Client: The target is the uncharacterized protein sll0720 from Synechocystis sp.

Target sequence: MTADKYTVAINENALKILGEIVFLMGASQNFAKYPVSFIINYLLPSIYLNQYRIYRTVKDNKPIGFACWAFINDQVEKELIENDINLSVEERNSGENIYVLYFIAPFGHAKQIVHDLKNNIFPNKIVKGLRLDKDGKKVLRVATYYC

Starting minibinder sequence: MIELDSDQEMLVFFLENVFEAAGPVTEEDEELIIKLVSSLSKEEMKILDKGLDKIEETGSYDFLDDIRKVYSEKARELLDEIANKIFERAAAKQ

Modelled complex:
Amino acid sequence: MTADKYTVAINENALKILGEIVFLMGASQNFAKYPVSFIINYLLPSIYLNQYRIYRTVKDNKPIGFACWAFINDQVEKELIENDINLSVEERNSGENIYVLYFIAPFGHAKQIVHDLKNNIFPNKIVKGLRLDKDGKKVLRVATYYC
Amino acid sequence: MIELDSDQEMLVFFLENVFEAAGPVTEEDEELIIKLVSSLSKEEMKILDKGLDKIEETGSYDFLDDIRKVYSEKARELLDEIANKIFERAAAKQ
């Protein structure tokens, strides 16, 4: 079902965005080894929801960063923290807790991207992210950012 | 166990991104970054934040020497350990 929704929504601009994400992942030490199914199962739901931003240089329109997020209710947040679950399309728009799910900035633009998220997308909001143990089985902490 | 405020979390995040340029961030790397950031005074945090701007603007780690000169001995030891790990990772990738 998820793949069918994305297939219906895909156009030339969406295909360009997917290609740019692949380019960013390939340039990233952490994301280069991730399978194509990661893009489908973990990134596309937020892209479908328009809960993402891609960043490009002004001069050359080169992709330099990607961030995506979800708005989750307290129950979904509890499940995410306890079990590090993948969130459905419905769960990613279930409430008011803001989670940045993935952040890719392989060329050294992290601070500029965070400034845009903080000042333009989430002004005066509380934004969270997860940090996991080495096995990926347990949430070590929830990082909280006051924007 | 380790509780970080928002400003500390921002610095940890930015340092992790610097580490990622040289290779995947391990749990040990993250623990070291958290130790450093949690040991900093507010003034030391501002100095680090400005230094990170310089890395982003120039691609150079020269600011680490400037920071070392003004940091406390404990913070300097942690910064040196982080810098050595970054340098070793960068050299290994050649």

Consultant: All structures and outcomes here come from comparing computed models of the complex, not from measurement.

Client: The first step changes binder Glu9 to Phe and Glu27 to Asp. Glu9, in helix 1, forms a salt bridge with target Arg141 and lies against Ala143 and Tyr145; Glu27, in helix 2, grazes target Leu140. Is binding better or worse?

Consultant: Worse, by prediction, so the start remains the parent. Phe9 touches target Arg131, Arg141 and Ala143, while Asp27 has no lasting contact. The binder shifts, and its Ser6 leaves target Tyr145 and Tyr146. The lost charge pair may matter, though the changes are not separated.

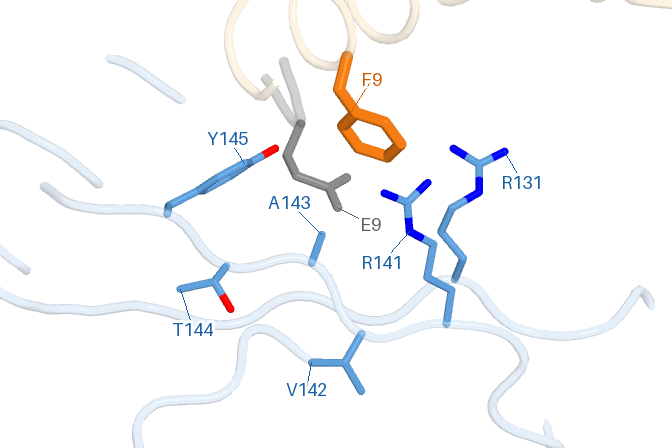
Binder Glu9 to Phe, with the old side chain gray, the new one orange, and target residues including Arg131, Arg141 and Tyr145 blue. These views use one predicted model apiece and draw its polar contacts as dashes; the text goes by what most predictions agree on, which may be fewer bonds.

Client: Binder Phe14, in helix 1, rests against target Ala110, Lys111 and Val114, and Gly23, in a binder loop, skims target Gln29. Gain, loss or no change from Phe14 to Ile with Gly23 to Ser?

Consultant: A slight predicted gain, and this becomes the parent. Both new residues keep the same partners, and binder Pro24 now meets target Gln29. Position 14 apparently does not need an aromatic ring.

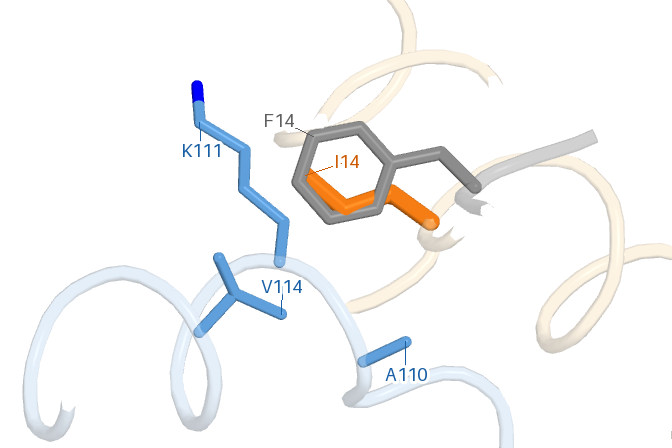
Binder Phe14 to Ile, beside target Ala110, Lys111 and Val114.

Client: Binder Ser23 only brushes target Gln29. Does Ser23 to Val strengthen or weaken the complex?

Consultant: It strengthens the modelled complex slightly and is carried forward. Val23 still hardly reaches Gln29, but binder Ala21 gains contact with target Phe107. The branched side chain may help indirectly by shaping the loop.

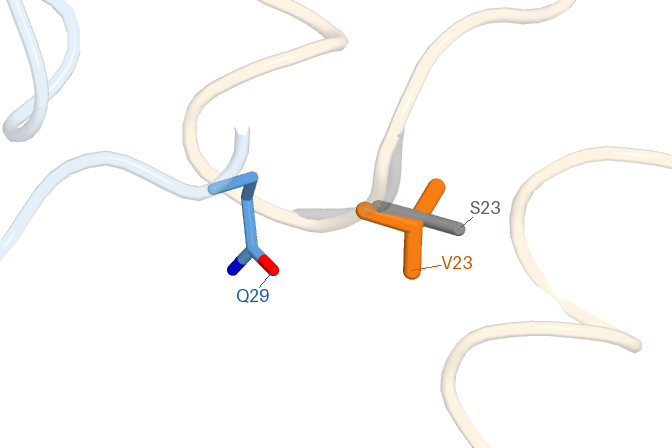
Binder Ser23 to Val, near target Gln29.

Client: Binder Phe13 contacts target Phe103 and Val114, Ile14 contacts target Lys111 and Val114, and Glu30 in helix 2 pairs with target Arg131 and Arg141. Does affinity improve with Phe13 to Met, Ile14 to Trp and Glu30 to Gln?

Consultant: No, predicted affinity drops sharply, and the parent stays. Met13 makes only glancing contact, Trp14 loses target Val114, and neutral Gln30 touches target Arg131 with no salt bridges. Poorer hydrophobic fit and lost charge pairing probably combine, but no single change can be blamed.

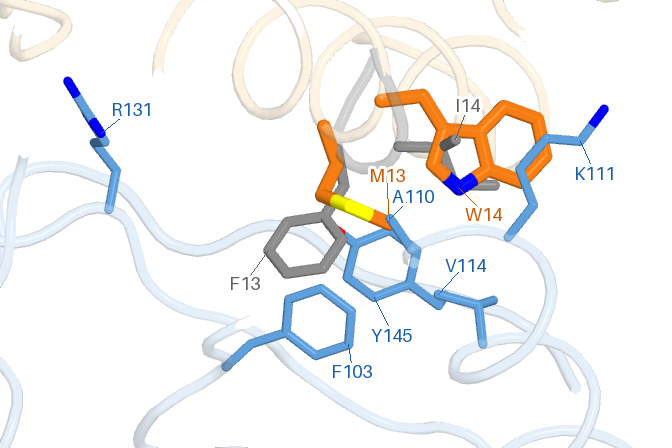
Binder Ile14 to Trp and Phe13 to Met, with target residues including Phe103, Lys111 and Val114.

Client: Next come binder Phe13 to Tyr, at target Phe103 and Val114, and Glu20 to Ser, where helix 1 meets target Gln29 and Asn30. How is the thermodynamic favourability of binding affected?

Consultant: It goes down in the prediction, so neither is kept. Tyr13 retains the same neighbours, and Ser20 makes a backbone hydrogen bond with target Gln29. A hydroxyl may be unwelcome in the hydrophobic patch, though this pair cannot establish that.

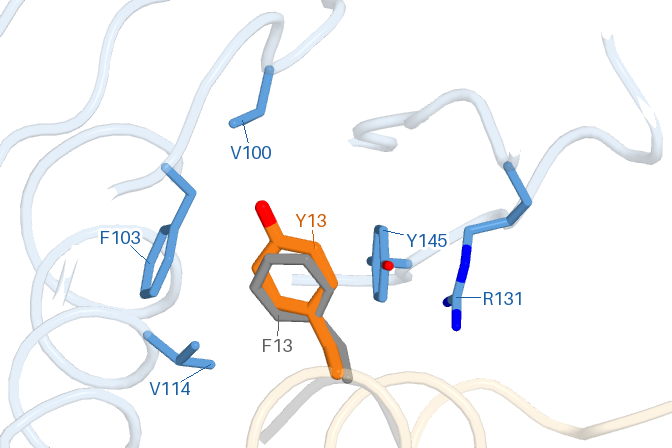
Binder Phe13 to Tyr, with target residues including Phe103, Val114 and Tyr145.

Client: In helix 1, binder Ile14 touches target Lys111 and Val114, Asn17 touches target Phe103, and the Ala22 backbone hydrogen-bonds to target Gln29. Do Ile14 to Val, Asn17 to Gln and Ala22 to Leu leave binding better or worse?

Consultant: Better, as computed, and all three enter the parent. Val14 and Leu22 preserve those contacts, while Gln17 spans target Phe103 and Ala110. Its extra length plausibly fills the site, but the credit belongs to the group.

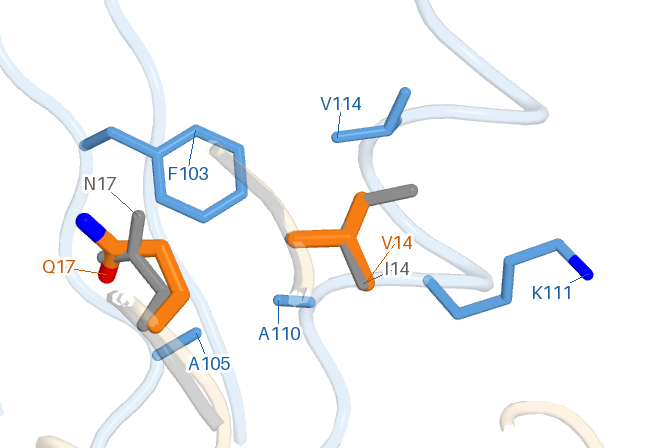
Binder Ile14 to Val and Asn17 to Gln, with target residues including Phe103, Ala110 and Val114.

Client: Binder Val14 sits against target Lys111 and Val114. Glu16 forms a salt bridge with target Arg131, and Glu30 with Arg131 and Arg141. Gain, loss or no change from Val14 to Phe, Glu16 to Met and Glu30 to Asp?

Consultant: Essentially no change is predicted, so the parent stands. Phe14 adds target Ala110, Met16 lies along target Arg131 without charge pairing, and Asp30 keeps its salt bridges. The changes may each be tolerated, or may offset one another.

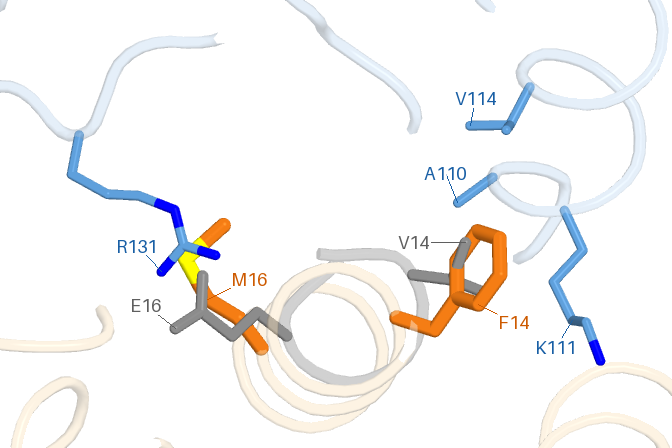
Binder Val14 to Phe and Glu16 to Met, beside target Ala110, Lys111, Val114 and Arg131.

Client: Binder Met10, in helix 1, contacts target Val114, Lys118 and Tyr145. In helix 3, Ile55 touches target Gly108, while Glu56 touches target His109 and hydrogen-bonds to Gln112. Do Met10 to Trp, Ile55 to Tyr and Glu56 to Asn strengthen or weaken the complex?

Consultant: They weaken it in the model and are dropped. Trp10 adds a hydrogen bond to the target's Tyr146 backbone, and Tyr55 stays on Gly108. The shorter Asn56 loses target His109 and the Gln112 hydrogen bond, a possible cost, as is crowding by tryptophan.

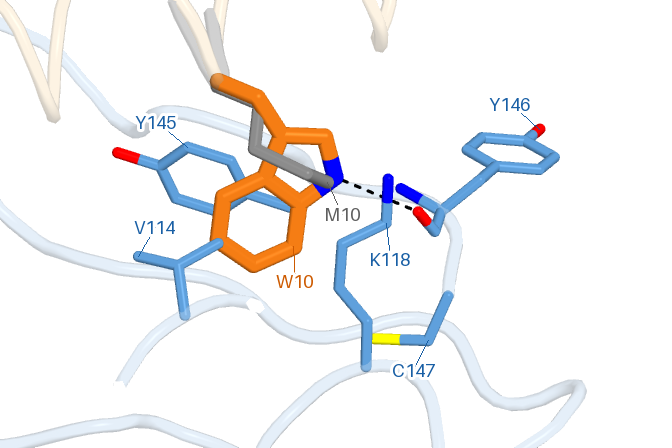
Binder Met10 to Trp, with target residues including Val114, Lys118, Tyr145 and Tyr146.

Client: Binder Leu22 bonds through its backbone to target Gln29, and Glu30 pairs with target Arg131 and Arg141. Do Leu22 to Thr and Glu30 to Asp improve affinity?

Consultant: No, expected affinity drops, and the parent is retained. Thr22 keeps the backbone bond, but Asp30 loses the salt bridges and scarcely reaches Arg131. Since aspartate holds them in the earlier variant, its shorter reach may be marginal. Thr22 could also contribute.

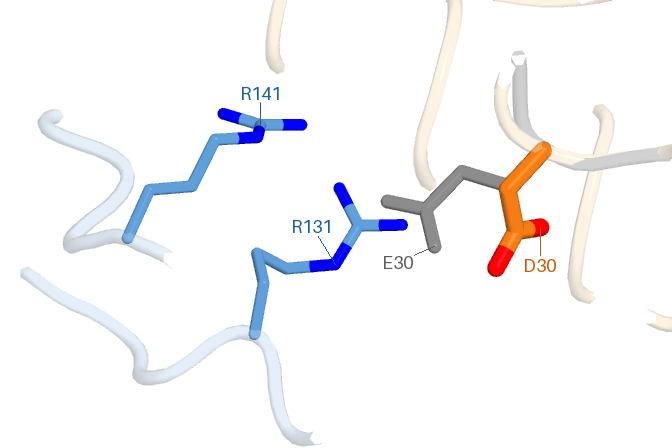
Binder Glu30 to Asp, near target Arg131 and Arg141.

Client: Binder Ala21, late in helix 1, touches target Phe107. How does Ala21 to Val affect the favourability of binding?

Consultant: It is about unaffected in the prediction, and the parent keeps alanine. Val21 holds Phe107 and adds a backbone hydrogen bond to target Gln29. Losses elsewhere, including binder Met10 against target Val114, may cancel that.

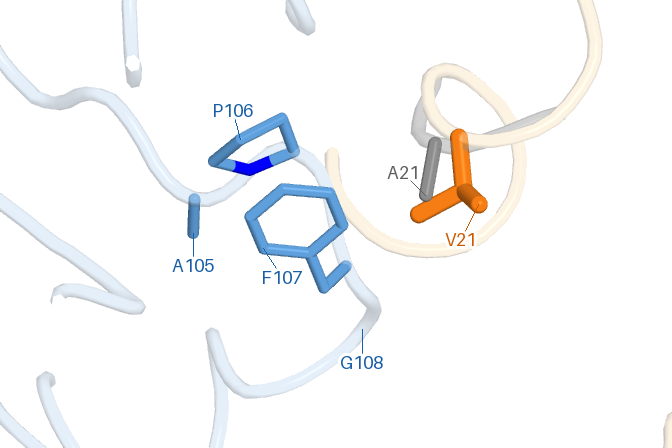
Binder Ala21 to Val, beside target Ala105, Pro106, Phe107 and Gly108.

Client: Binder Glu20 lies against target Gln29. Is binding better or worse with Glu20 to Tyr?

Consultant: Far worse, by prediction, so it is discarded. Tyr20 meets target Asn30 instead, binder Glu30 loses its bridge to target Arg141, and binder Ile55 leaves target Gly108. A bulky ring at this target loop may disturb how the binder sits.

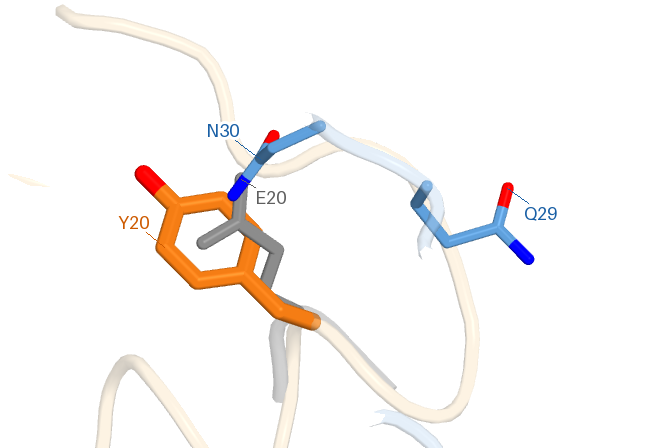
Binder Glu20 to Tyr, beside target Gln29 and Asn30.

Client: Binder Phe13 rests on target Phe103 and Val114. Gain, loss or no change from Phe13 to Ile alone?

Consultant: A computed loss, so Phe13 stays. Ile13 touches target Phe103 and Tyr145 but not Val114, and binder Glu16 loses its bridge to target Arg131. Hydrophobicity alone seems insufficient; the ring's shape and reach probably count.

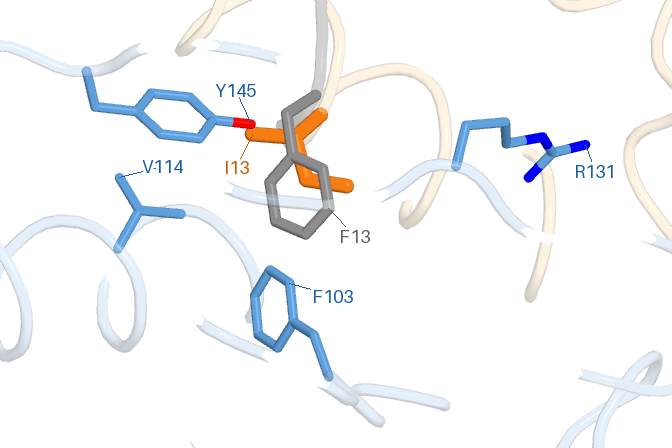
Binder Phe13 to Ile, among target Phe103, Val114, Arg131 and Tyr145.

Client: Binder Glu9 pairs with target Arg141 and touches Ala143 and Tyr145. Does Glu9 to Trp strengthen or weaken the complex?

Consultant: It weakens the predicted complex and is not kept. Trp9 covers the same target strand residues but cannot form the salt bridge. Together with Phe9, this suggests that aromatic bulk is a poor substitute for the charge.

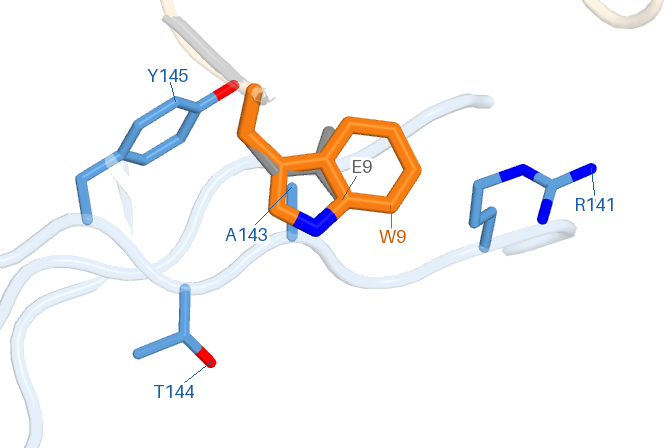
Binder Glu9 to Trp, beside target Arg141, Ala143, Thr144 and Tyr145.

Client: Binder Asp53, in helix 3, forms a salt bridge with target Lys111. Does Asp53 to Glu improve affinity?

Consultant: No, modelled affinity is roughly steady, and Asp53 remains. Glu53 touches Lys111 without the bridge and makes a backbone hydrogen bond to target Gln112, while binder Glu30 loses its bridge to target Arg141. The exchanges appear to balance.

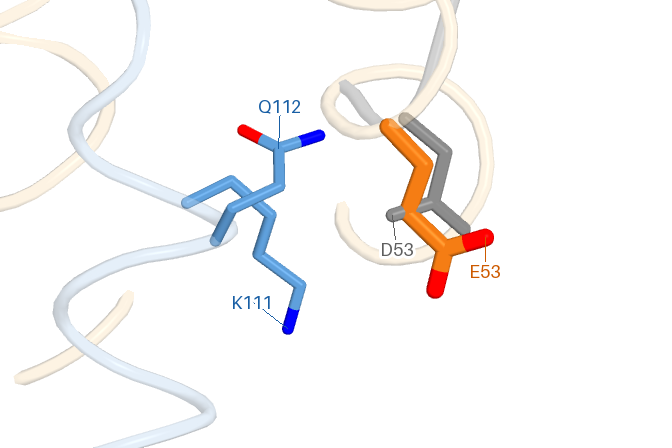
Binder Asp53 to Glu, beside target Lys111 and Gln112.

Client: Binder Met10 contacts target Val114, Lys118 and Tyr145, and Ile55 contacts target Gly108. What do Met10 to Phe and Ile55 to Phe do to the favourability of binding?

Consultant: It goes up slightly in the prediction, giving a new parent. Phe10 keeps those partners and adds target Tyr146, Phe55 stays on Gly108, and binder Phe13 gains target Tyr145. Fuller aromatic packing is a plausible reason, though neither change is isolated.

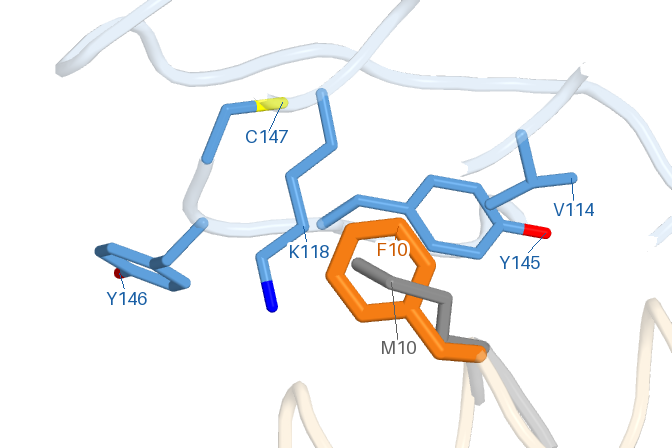
Binder Met10 to Phe, with target residues including Val114, Lys118, Tyr145 and Tyr146.

Client: Binder Phe10 now sits among target Val114, Lys118, Tyr145 and Tyr146, and Ile34 in helix 2 touches target Arg141. Better or worse with Phe10 to Glu and Ile34 to Glu?

Consultant: Predicted binding is worse, and the parent holds. Glu10 pairs with target Lys118 and Glu34 with target Arg141, but position 10 loses the tyrosines and binder Glu30 loses its Arg141 bridge. The new charge pairs seemingly fail to repay what they displace.

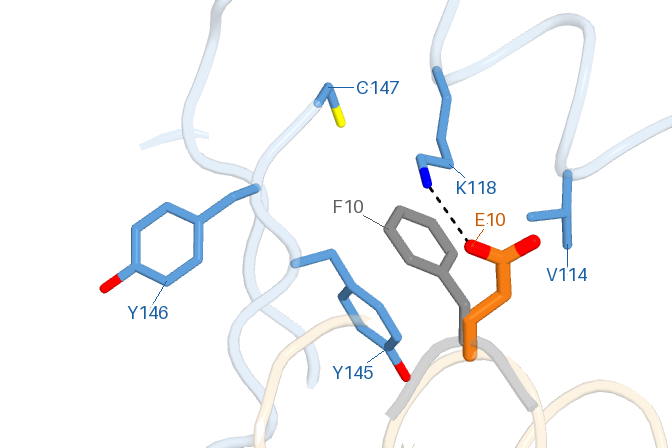
Binder Phe10 to Glu, with target residues including Val114, Lys118 and Tyr145.

Client: In this parent, binder Glu20 touches and hydrogen-bonds to target Asn30. Gain, loss or no change from Glu20 to Ser alone?

Consultant: No appreciable change is computed, so Glu20 stays. Ser20 only skims target Gln29 and Asn30, making that bond look dispensable. This points toward Tyr13 as the cost in the earlier pair, although the parent differs.

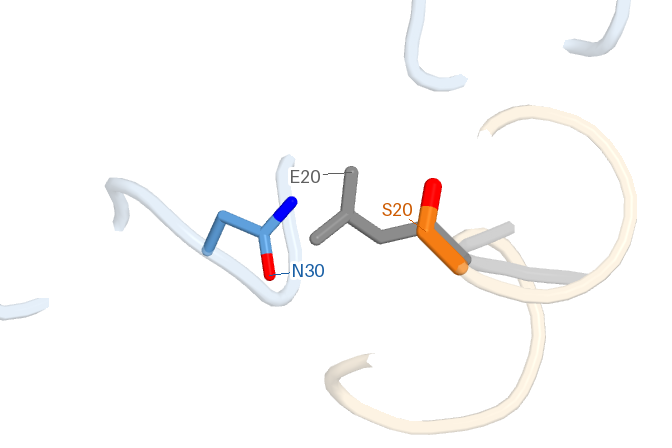
Binder Glu20 to Ser, near target Asn30.

Client: Binder Ala21 now just grazes target Gln29 and Pro106. Does Ala21 to Val strengthen or weaken this complex?

Consultant: It strengthens it slightly in the model and is kept. The backbones of binder Val21 and Leu22 gain hydrogen bonds to target Gln29. Valine may help position the helix end, but its earlier neutral result suggests the benefit depends on the parent.

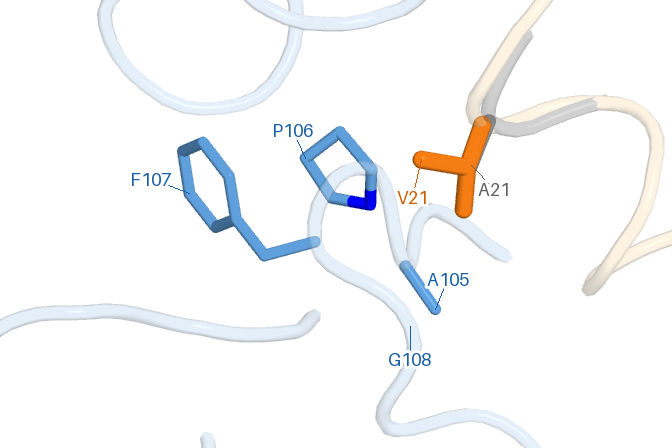
Binder Ala21 to Val, near target Ala105, Pro106, Phe107 and Gly108.

Client: Which design ranks best overall?

Consultant: That last variant, which is predicted to bind far better than the start. It carries Met10 to Phe, Phe14 to Val, Asn17 to Gln, Ala21 to Val, Ala22 to Leu, Gly23 to Val and Ile55 to Phe.

Its sequence: MIELDSDQEFLVFVLEQVFEVLVPVTEEDEELIIKLVSSLSKEEMKILDKGLDKFEETGSYDFLDDIRKVYSEKARELLDEIANKIFERAAAKQ

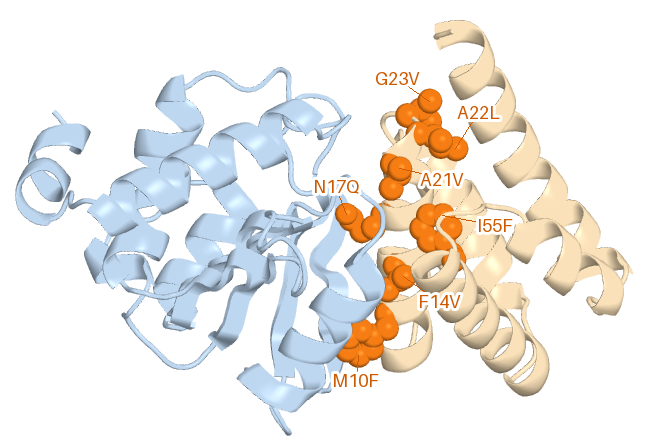
The whole final complex, with the target pale blue, the binder pale orange and side chains that differ from the start as orange spheres.

Client: What does this target want from a binder?

Consultant: The predictions favor a hydrophobic face on helix 1, with binder Phe10 and Phe13 against target Val114, Tyr145 and nearby aromatic rings. Binder position 14 accepts Val, Ile or Phe, and Gln17 reaches target Phe103 and Ala110.

Around that face they favor acidic side chains: binder Glu9 and Glu30 for target Arg141, Glu30 also for Arg131, and binder Asp49 and Asp53 for target Lys111, though the Asp53 bridge seems replaceable. Binder Glu56 hydrogen-bonds to target Gln112, and binder Ser6 to the target's Tyr146 backbone. Near target Gln29, valines at binder positions 21 and 23 offer small, probably indirect gains.

They disfavor aromatics at binder position 9, replacing Phe13, and especially tyrosine at 20, where serine is tolerated. With less certainty, because the changes come in groups, they also disfavor tryptophan at 10 or 14, neutralizing Glu30 or Glu56, and trading the hydrophobic contacts at 10 and 34 for salt bridges.